# Substitutions in a minibinder against a TetR/AcrR family regulator

The target is a TetR/AcrR family transcriptional regulator from Rhodobacterales.

Target sequence: MTEDAQKDAAEPRRARGRPVAMDPGERRDRILSALDDLFREVGLAGMTMSAIARRAGMSKQTLYDIFQDRDSLFDAYLERRFALLHCQDVLEDDGAAFETRVRRLFRFDEPSEAWDLPIALLRLAIAEAEHHPRLASRCLENGPRTKQARLKRELDLAVARGELKIADTCAAAALLMDMLHLPMLEVLVSPRERPSTRDWEQRFNYGLSTFLSAVS

Starting binder sequence: MSFTAEDFRSFSPDFLEFLIARHREARKKLATSSGSGRESARRFLRLTERILLALFDRFARFL

Folding the sequences together gives this model.
């Protein structure tokens, strides 16, 4: 009997006719990718152990050899997705004018589908605020409070550059937030409707031009 | 930095519903399980909560 991990002293060669098995890590990644693809195609209802195994090109027994049960599989899948959430985007400051920088901050030019998840998260935060206050506080900190603080910094920069004349950029940022933001009350009470990108663009442009005319 | 089309497909309201359903299921299992089953449910509950908070960290900026 010979060791598969040991090379004879001088050779890279196949170990005695045994087939090269896929690395366990490679099988795991293939299963998780199959789950991801399947979820996109057929949603939650289609994510059965049989369907995942078939998509991964493996038997159900092979799947269970790697993941002891369905919960272990979904745990691993969620860990993989969690890793994607740790990548933070760094916004580039390319010296663009105030108006361009504000448009980037408000993301008004994103497709309407881009708002589906943030709005769903906000509704969840509201519904869970009493029993899960960390979700609500995280929503406020990383949403409107951060956006308003960034808007104030943009106003300060524009004043420093001589583009705008504003005595109180804190008050101006609060006002401009209210003028430019999606009409969130209407959005929140209409759970199956997306914000009209065209209507928001018109409101945004009017609000921004009105503001600029007052402070330029 | 804009999110890609892949990001929106990967982190959709459907994914959020899946995540919440798993979180609520884990909470129920924690209340009714013992031994290793209870410990497994606790780990899963913490994982789903971490992901929910991370979703807010990344996507609440749209709000």
């Amino acid at each position: 009997m010979t060791e598969d991990a040991q090379k004879d002293a001088a050779e890279p060669r196949r170990a005695r006719g045994r087939p090269v098995a896929m690395d366990p890590g490679e099988r795991r990644d293939r299963i998780l990718s199959a789950l991801d693809d399947l979820f996109r195609e057929v949603g939650l209802a289609g994510m059965t152990m049989s369907a995942i195994a078939r998509r991964a090109g493996m038997s159900k027994q092979t799947l269970y050899d790697i993941f002891q049960d369905r919960d272990s599989l979904f745990d691993a899948y969620l860990e993989r997705r969690f890793a994607l959430l740790h990548c933070q985007d760094v916004l580039e400051d390319d010296g663009a004018a105030f108006e361009t920088r504000v448009r980037r901050l408000f993301r008004f030019d994103e497709p309407s589908e881009a708002w589906d998840l943030p709005i769903a998260l906000l509704r969840l935060a509201i519904a869970e605020a009493e029993h899960h206050p960390r979700l609500a506080s995280r929503c406020l900190e990383n949403g409107p409070r951060t956006k308003q603080a960034r808007l104030k910094r943009e106003l300060d920069l524009a004043v420093a550059r001589g583009e705008l004349k504003i005595a109180d950029t804190c008050a101006a940022a609060a006002l401009l937030m209210d003028m430019l933001h999606l009409p969130m009350l209407e959005v929140l009470v209409s759970p199956r409707e997306r914000p009209s990108t065209r209507d928001w663009e018109q409101r945004f442009n009017y609000g921004l031009s009105t503001f600029l005319s007052a402070v330029s | 930095m804009s999110f890609t089309a892949e990001d929106f497909r990967s982190f959709s309201p459907d994914f959020l519903e899946f995540l919440i359903a798993r979180h609520r299921e884990a909470r129920k299992k924690l209340a009714t399980s013992s031994g290793s089953g209870r410990e497994s449910a606790r780990r899963f509950l913490r994982l789903t909560e971490r992901i929910l908070l991370a979703l807010f960290d990344r996507f609440a900026r749209f709000l």

All structures and binding effects are computed rather than measured, and may be mistaken.

1. The first design carries F18V and A54Y. In binder helix 2, F18 lies against target F39, L44, M47, F74, Y77 and L78, while A54, in helix 3, meets target F82 and L85. Predicted binding is weaker, so the starting binder remains the current lead. The pose shifts: V18 makes no lasting contact, and Y54 reaches target L78, E79 and F82. Valine is probably too short for this hydrophobic patch, although the bulkier tyrosine may also displace the binder.

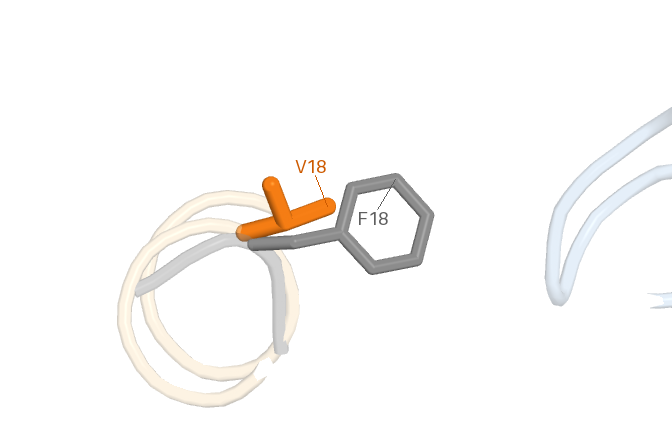
F18V, with the old binder laid onto the new pose (old side chain gray, new orange); no target residue, otherwise blue, is near enough to draw. Only one of the repeated predictions is pictured each time, with dashes for its possible hydrogen bonds; a bond that most other predictions lack is treated as absent in the text.

2. F62Y adds a hydroxyl at the end of helix 3, where F62 touches target R107, E110, A114, W115 and P118 and its backbone hydrogen-bonds to K147. Predicted binding is essentially unchanged, and the substitution is not kept. Y62 retains only target R107 and P118, suggesting that the other contacts contribute little.

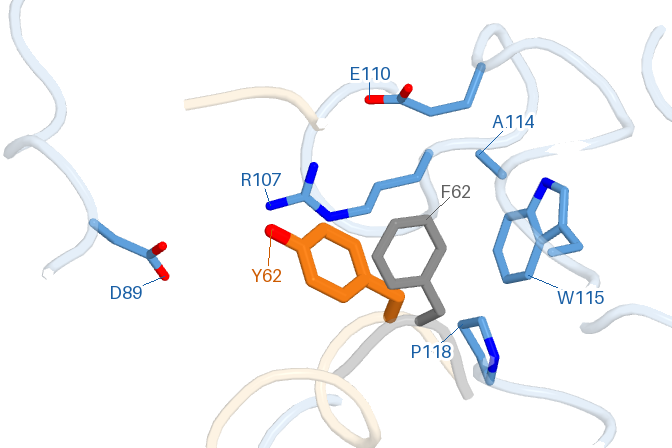
F62Y beside target R107, E110, A114, W115 and P118.

3. This design combines D14I in helix 2 with R58A in helix 3. D14 only grazes target F39, whereas R58 rests against target L85. The pair is predicted to diminish binding and is dropped. I14 settles against target F39, but A58 scarcely reaches L85. Losing the long aliphatic stem of arginine may outweigh the new hydrophobic contact, though neither substitution is tested alone.

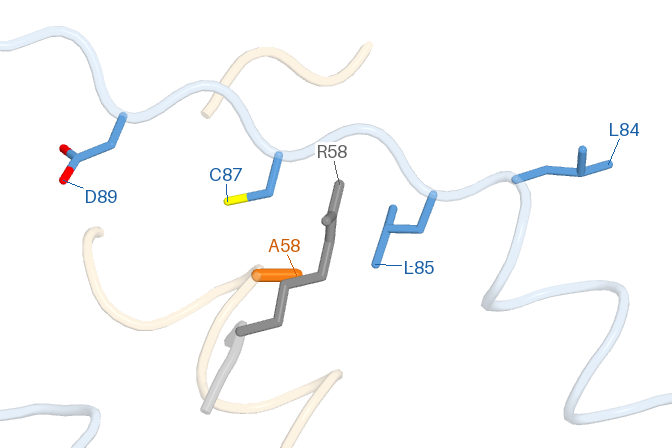
R58A near target L84, L85, C87 and D89.

4. F11Y alters the loop between the first two helices, where F11 contacts target L85. The design is about level by the score, and the current lead stands. Y11 keeps that contact, leans on target R81 and hydrogen-bonds to its backbone. The bond may merely repay the cost of taking the hydroxyl out of water.

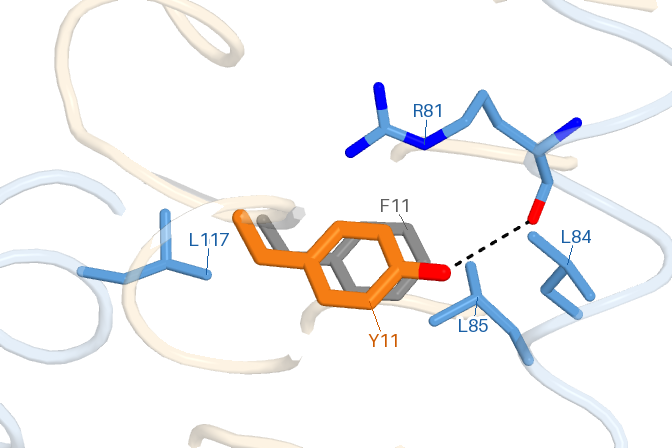
F11Y with target R81, L84, L85 and L117.

5. F56A removes a helix 3 ring that touches target L121, A125, L135, R138 and C139. The design is predicted to bind better and becomes the current lead. A56 keeps only target R138, while binder I20, R27 and A60 gain contacts with target E128, H131 and C139, respectively. The ring may have been crowded, holding neighbouring parts of the binder away from the surface.

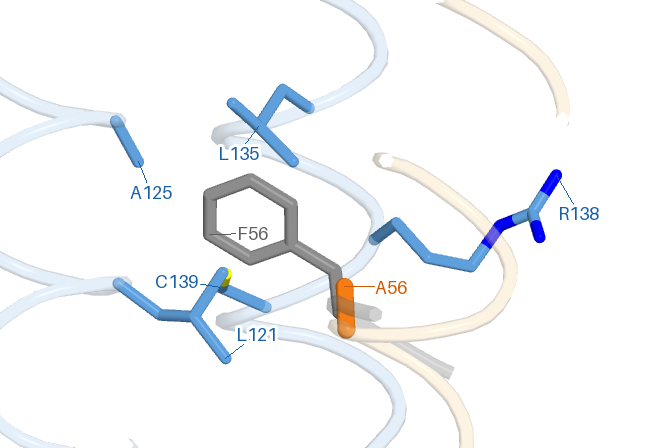
F56A among target L121, A125, L135, R138 and C139.

6. F11P and F15Q replace two aromatic residues: loop residue F11, now against target R81 and L85, and F15 of helix 2, against target L78 and R81. Predicted binding is reduced, and neither is kept. P11 meets target F82 and L117, while Q15 touches target F39 and hydrogen-bonds to D36, Y77 and R81. These polar bonds may not replace a buried ring, and proline may also constrain the loop unfavourably.

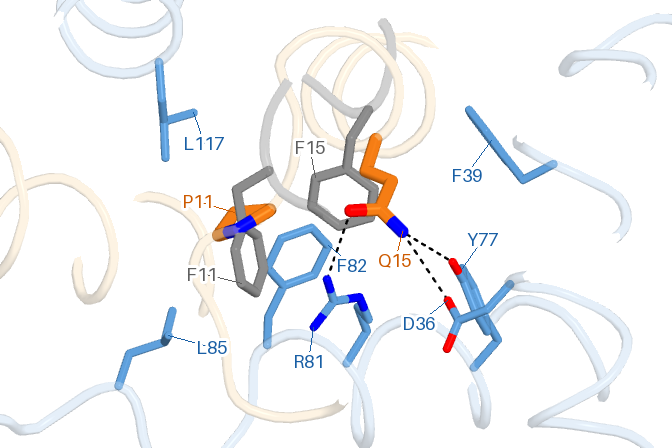
F15Q and F11P with target D36, F39, Y77, R81, F82 and L117.

7. The next design pairs F8L with L16K. F8, in helix 1, touches target A114, and L16, in helix 2, nestles among target L117, A120, L121 and L124. The result is inferior by the score and is set aside. L8 has no stable partner, and K16 retains only target L117 and A120. A charge in this leucine-rich patch is a likely penalty, possibly compounded by the smaller residue at position 8.

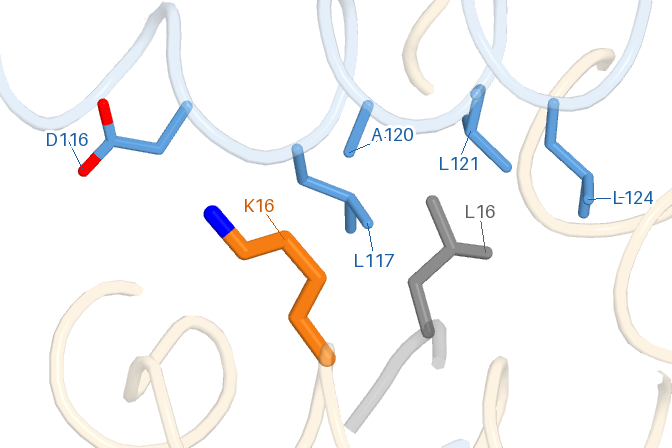
L16K facing target D116, L117, A120, L121 and L124.

8. R27K exchanges basic residues in helix 2, where R27 forms a salt bridge with target E128 and contacts H131. Predicted binding is much the same, so arginine stays. K27 loses the bridge and only brushes target H131. This bridge appears dispensable, perhaps because binder R24 also pairs with target E128.

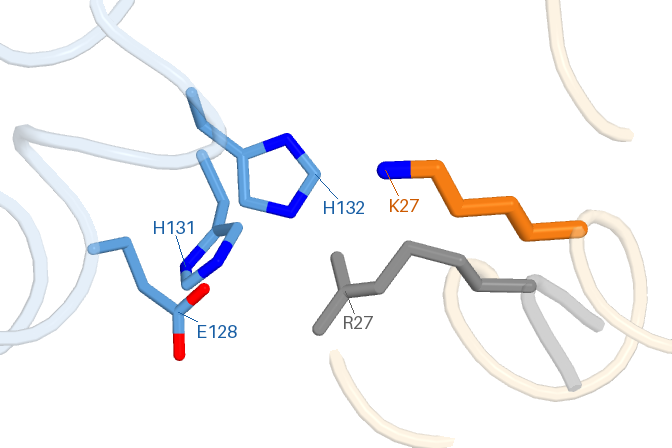
R27K near target E128, H131 and H132.

9. F59Y modifies a helix 3 ring lying against target L85 and L117. Predicted binding is effectively unchanged, and the current lead is retained. Y59 keeps target L117 but loses L85, and binder R50 loses its salt bridge to target E79. Preserving the aromatic ring may be sufficient here.

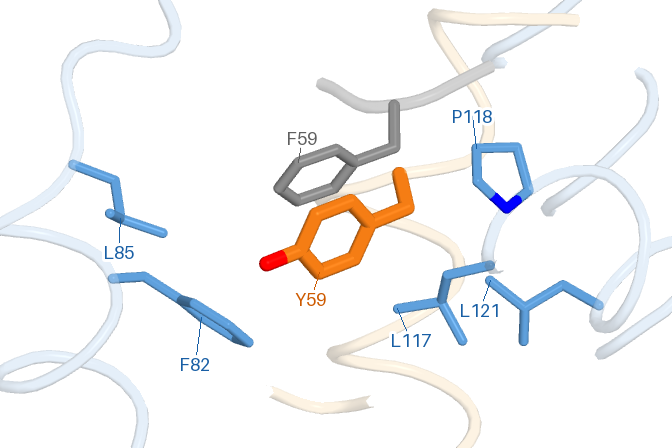
F59Y with target F82, L85, L117, P118 and L121.

10. R24S shortens a helix 2 residue that forms a salt bridge with target E128. The design is predicted to bind worse and is discarded. S24 makes no persistent contact, and the bridge from binder R22 to target D71 also disappears. Serine has neither the reach nor the charge of arginine, and this position seems to depend on its bridge more than position 27 does.

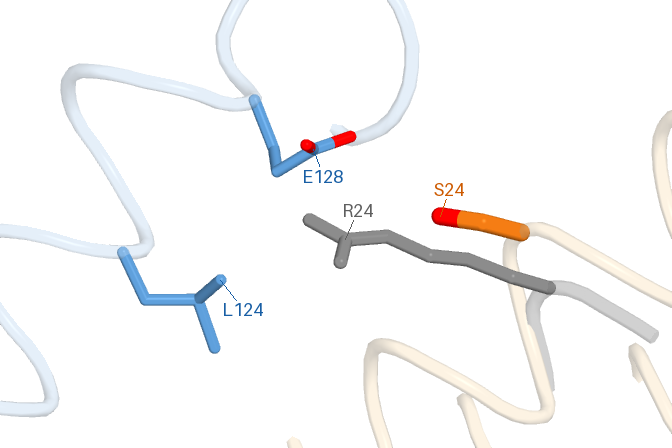
R24S opposite target L124 and E128.

11. A60M lengthens a small helix 3 residue that contacts target C139 and N142. It is predicted to boost binding and joins F56A in the current lead. M60 keeps those partners and extends to target P118, L121 and L122, although binder F62 and L63 give up some contacts. The flexible, nonpolar side chain probably fills hydrophobic space that alanine cannot reach.

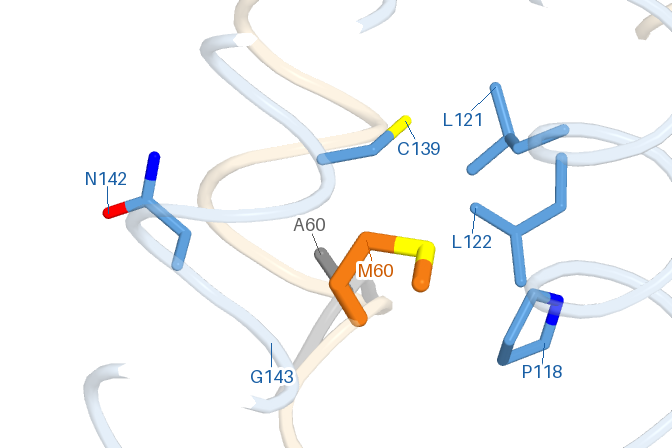
A60M among target P118, L121, L122, C139 and N142.

12. L19F and L55F enlarge two leucines: L19 in helix 2, touching target L78, and L55 in helix 3, touching target L85 and L121. Predicted binding is far weaker, and both leucines are retained. F19 meets target L44 instead, F55 lies against target L117 and L121, and contacts around helix 1 rearrange. One or both rings may be too bulky for the existing fit.

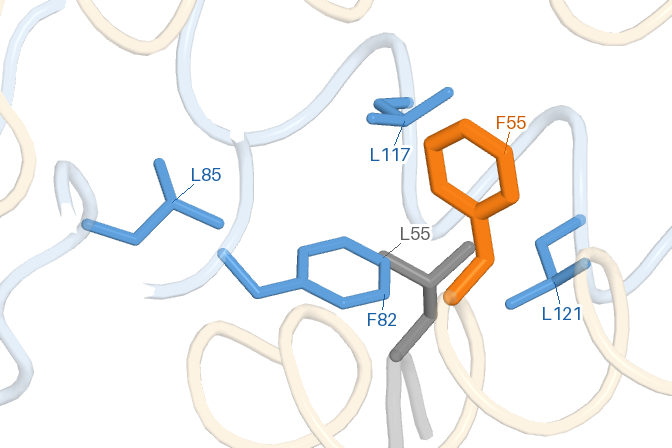
L55F beside target F82, L85, L117 and L121.

13. F59Y is tried again, now next to binder M60, with F59 still contacting target L85 and L117. The score is comparable to that of the current lead, which stays in place. Y59 again keeps only target L117, suggesting that the hydroxyl is tolerated without benefit in either background.

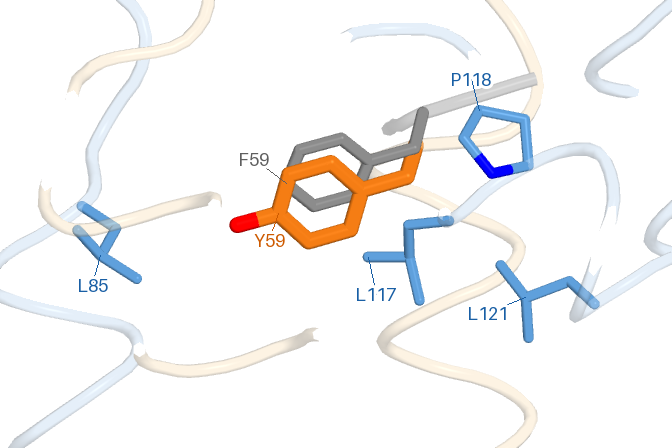
F59Y with target L85, L117, P118 and L121.

14. R61E and F62Y alter the end of helix 3. R61 only skims target R107, N142, G143 and K147, while F62 now contacts target R107 and A114. Predicted binding is improved, and both enter the current lead. E61 forms a salt bridge with target R107, and Y62 adds target E110 to its partners. Replacing a like charge with an opposite one is a plausible explanation, since F62Y alone made little difference earlier, but neither substitution is isolated in this background.

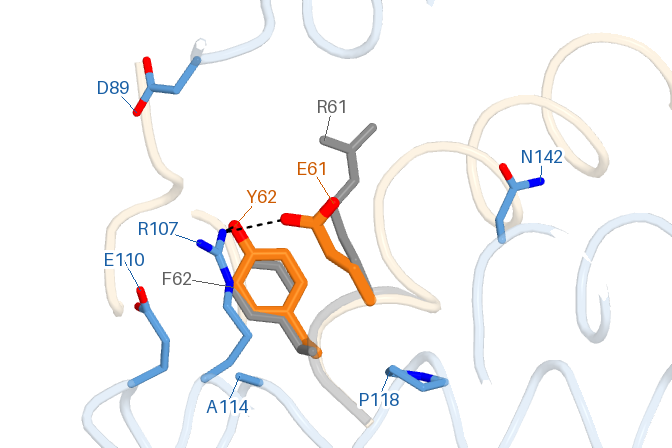
R61E and F62Y near target R107, E110, A114 and N142.

15. R9L replaces a helix 1 arginine that has no consistent target partner. The design is inferior by the score and is not carried forward. L9 touches target E113, but binder F8 loses target P111, and binder R22 loses its bridge to target D71. Leucine is probably a poor match for an acidic neighbour, though the local contact does not explain the distant loss.

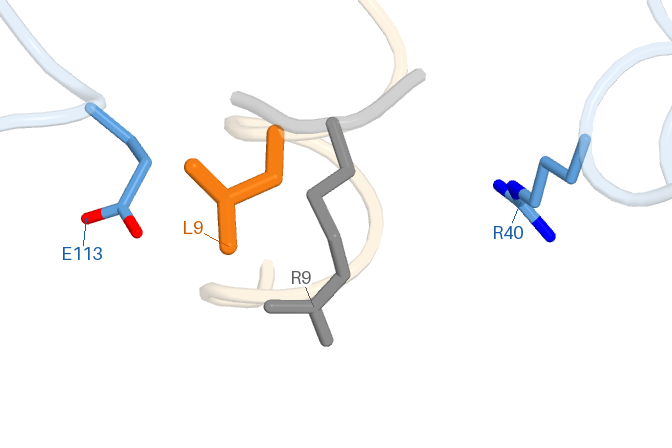
R9L with target R40 and E113.

16. E49D and A54F both lie in helix 3, where E49 now makes only glancing contact with target R134 and A54 sits against target F82 and L85. The design is predicted to bind much worse, leaving the current lead in place. D49 hardly reaches target H132. F54 keeps the partners of alanine, while binder S10 and F15 lose contacts with target R81, and binder F11 with target L84. The ring may wedge the surfaces apart, consistent with the design containing A54Y, although both enlargements come with a second substitution.

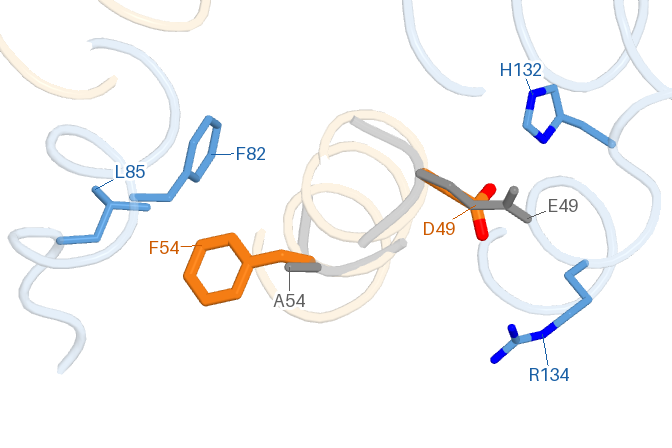
A54F and E49D with target F82, L85, H132 and R134.

The best design overall is design 14, which carries F56A, A60M, R61E and F62Y. It is predicted to bind far better than the starting binder, and its interface is modelled with confidence.

Final binder sequence: MSFTAEDFRSFSPDFLEFLIARHREARKKLATSSGSGRESARRFLRLTERILLALADRFMEYL

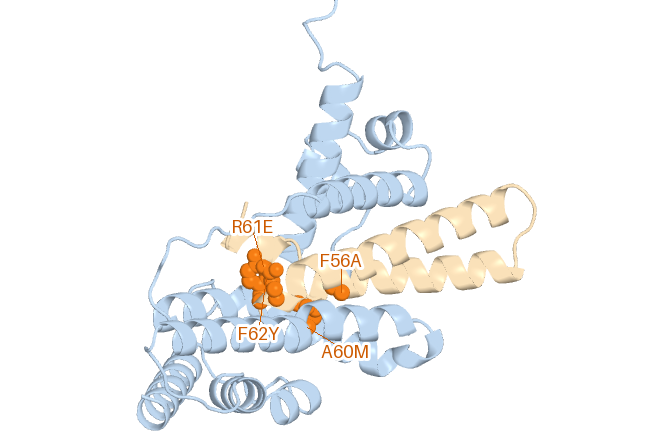
The final complex, with the target pale blue, the binder pale orange and side chains that differ from the start as orange spheres.

The predictions favour a hydrophobic interface with closely matched side-chain sizes. On binder helix 2, aromatic F15 and F18 cover the patch around target F39 and L78, and L16 meets the one around target L117 and L121. On helix 3, position 56 does better with alanine than phenylalanine, whereas position 60 benefits from a longer nonpolar side chain reaching target P118, L121 and L122. Binder positions 11, 59 and 62 accept either phenylalanine or tyrosine.

Around this core, the predictions favour complementary charges: binder R24 against target E128 and, probably, binder E61 against target R107. They also prefer arginine to leucine at binder position 9. Paired substitutions, whose individual effects remain uncertain, argue against aromatic bulk at binder positions 19, 54 and 55, polar or charged residues at 15 and 16, proline at 11, and smaller side chains at 8, 18 and 58.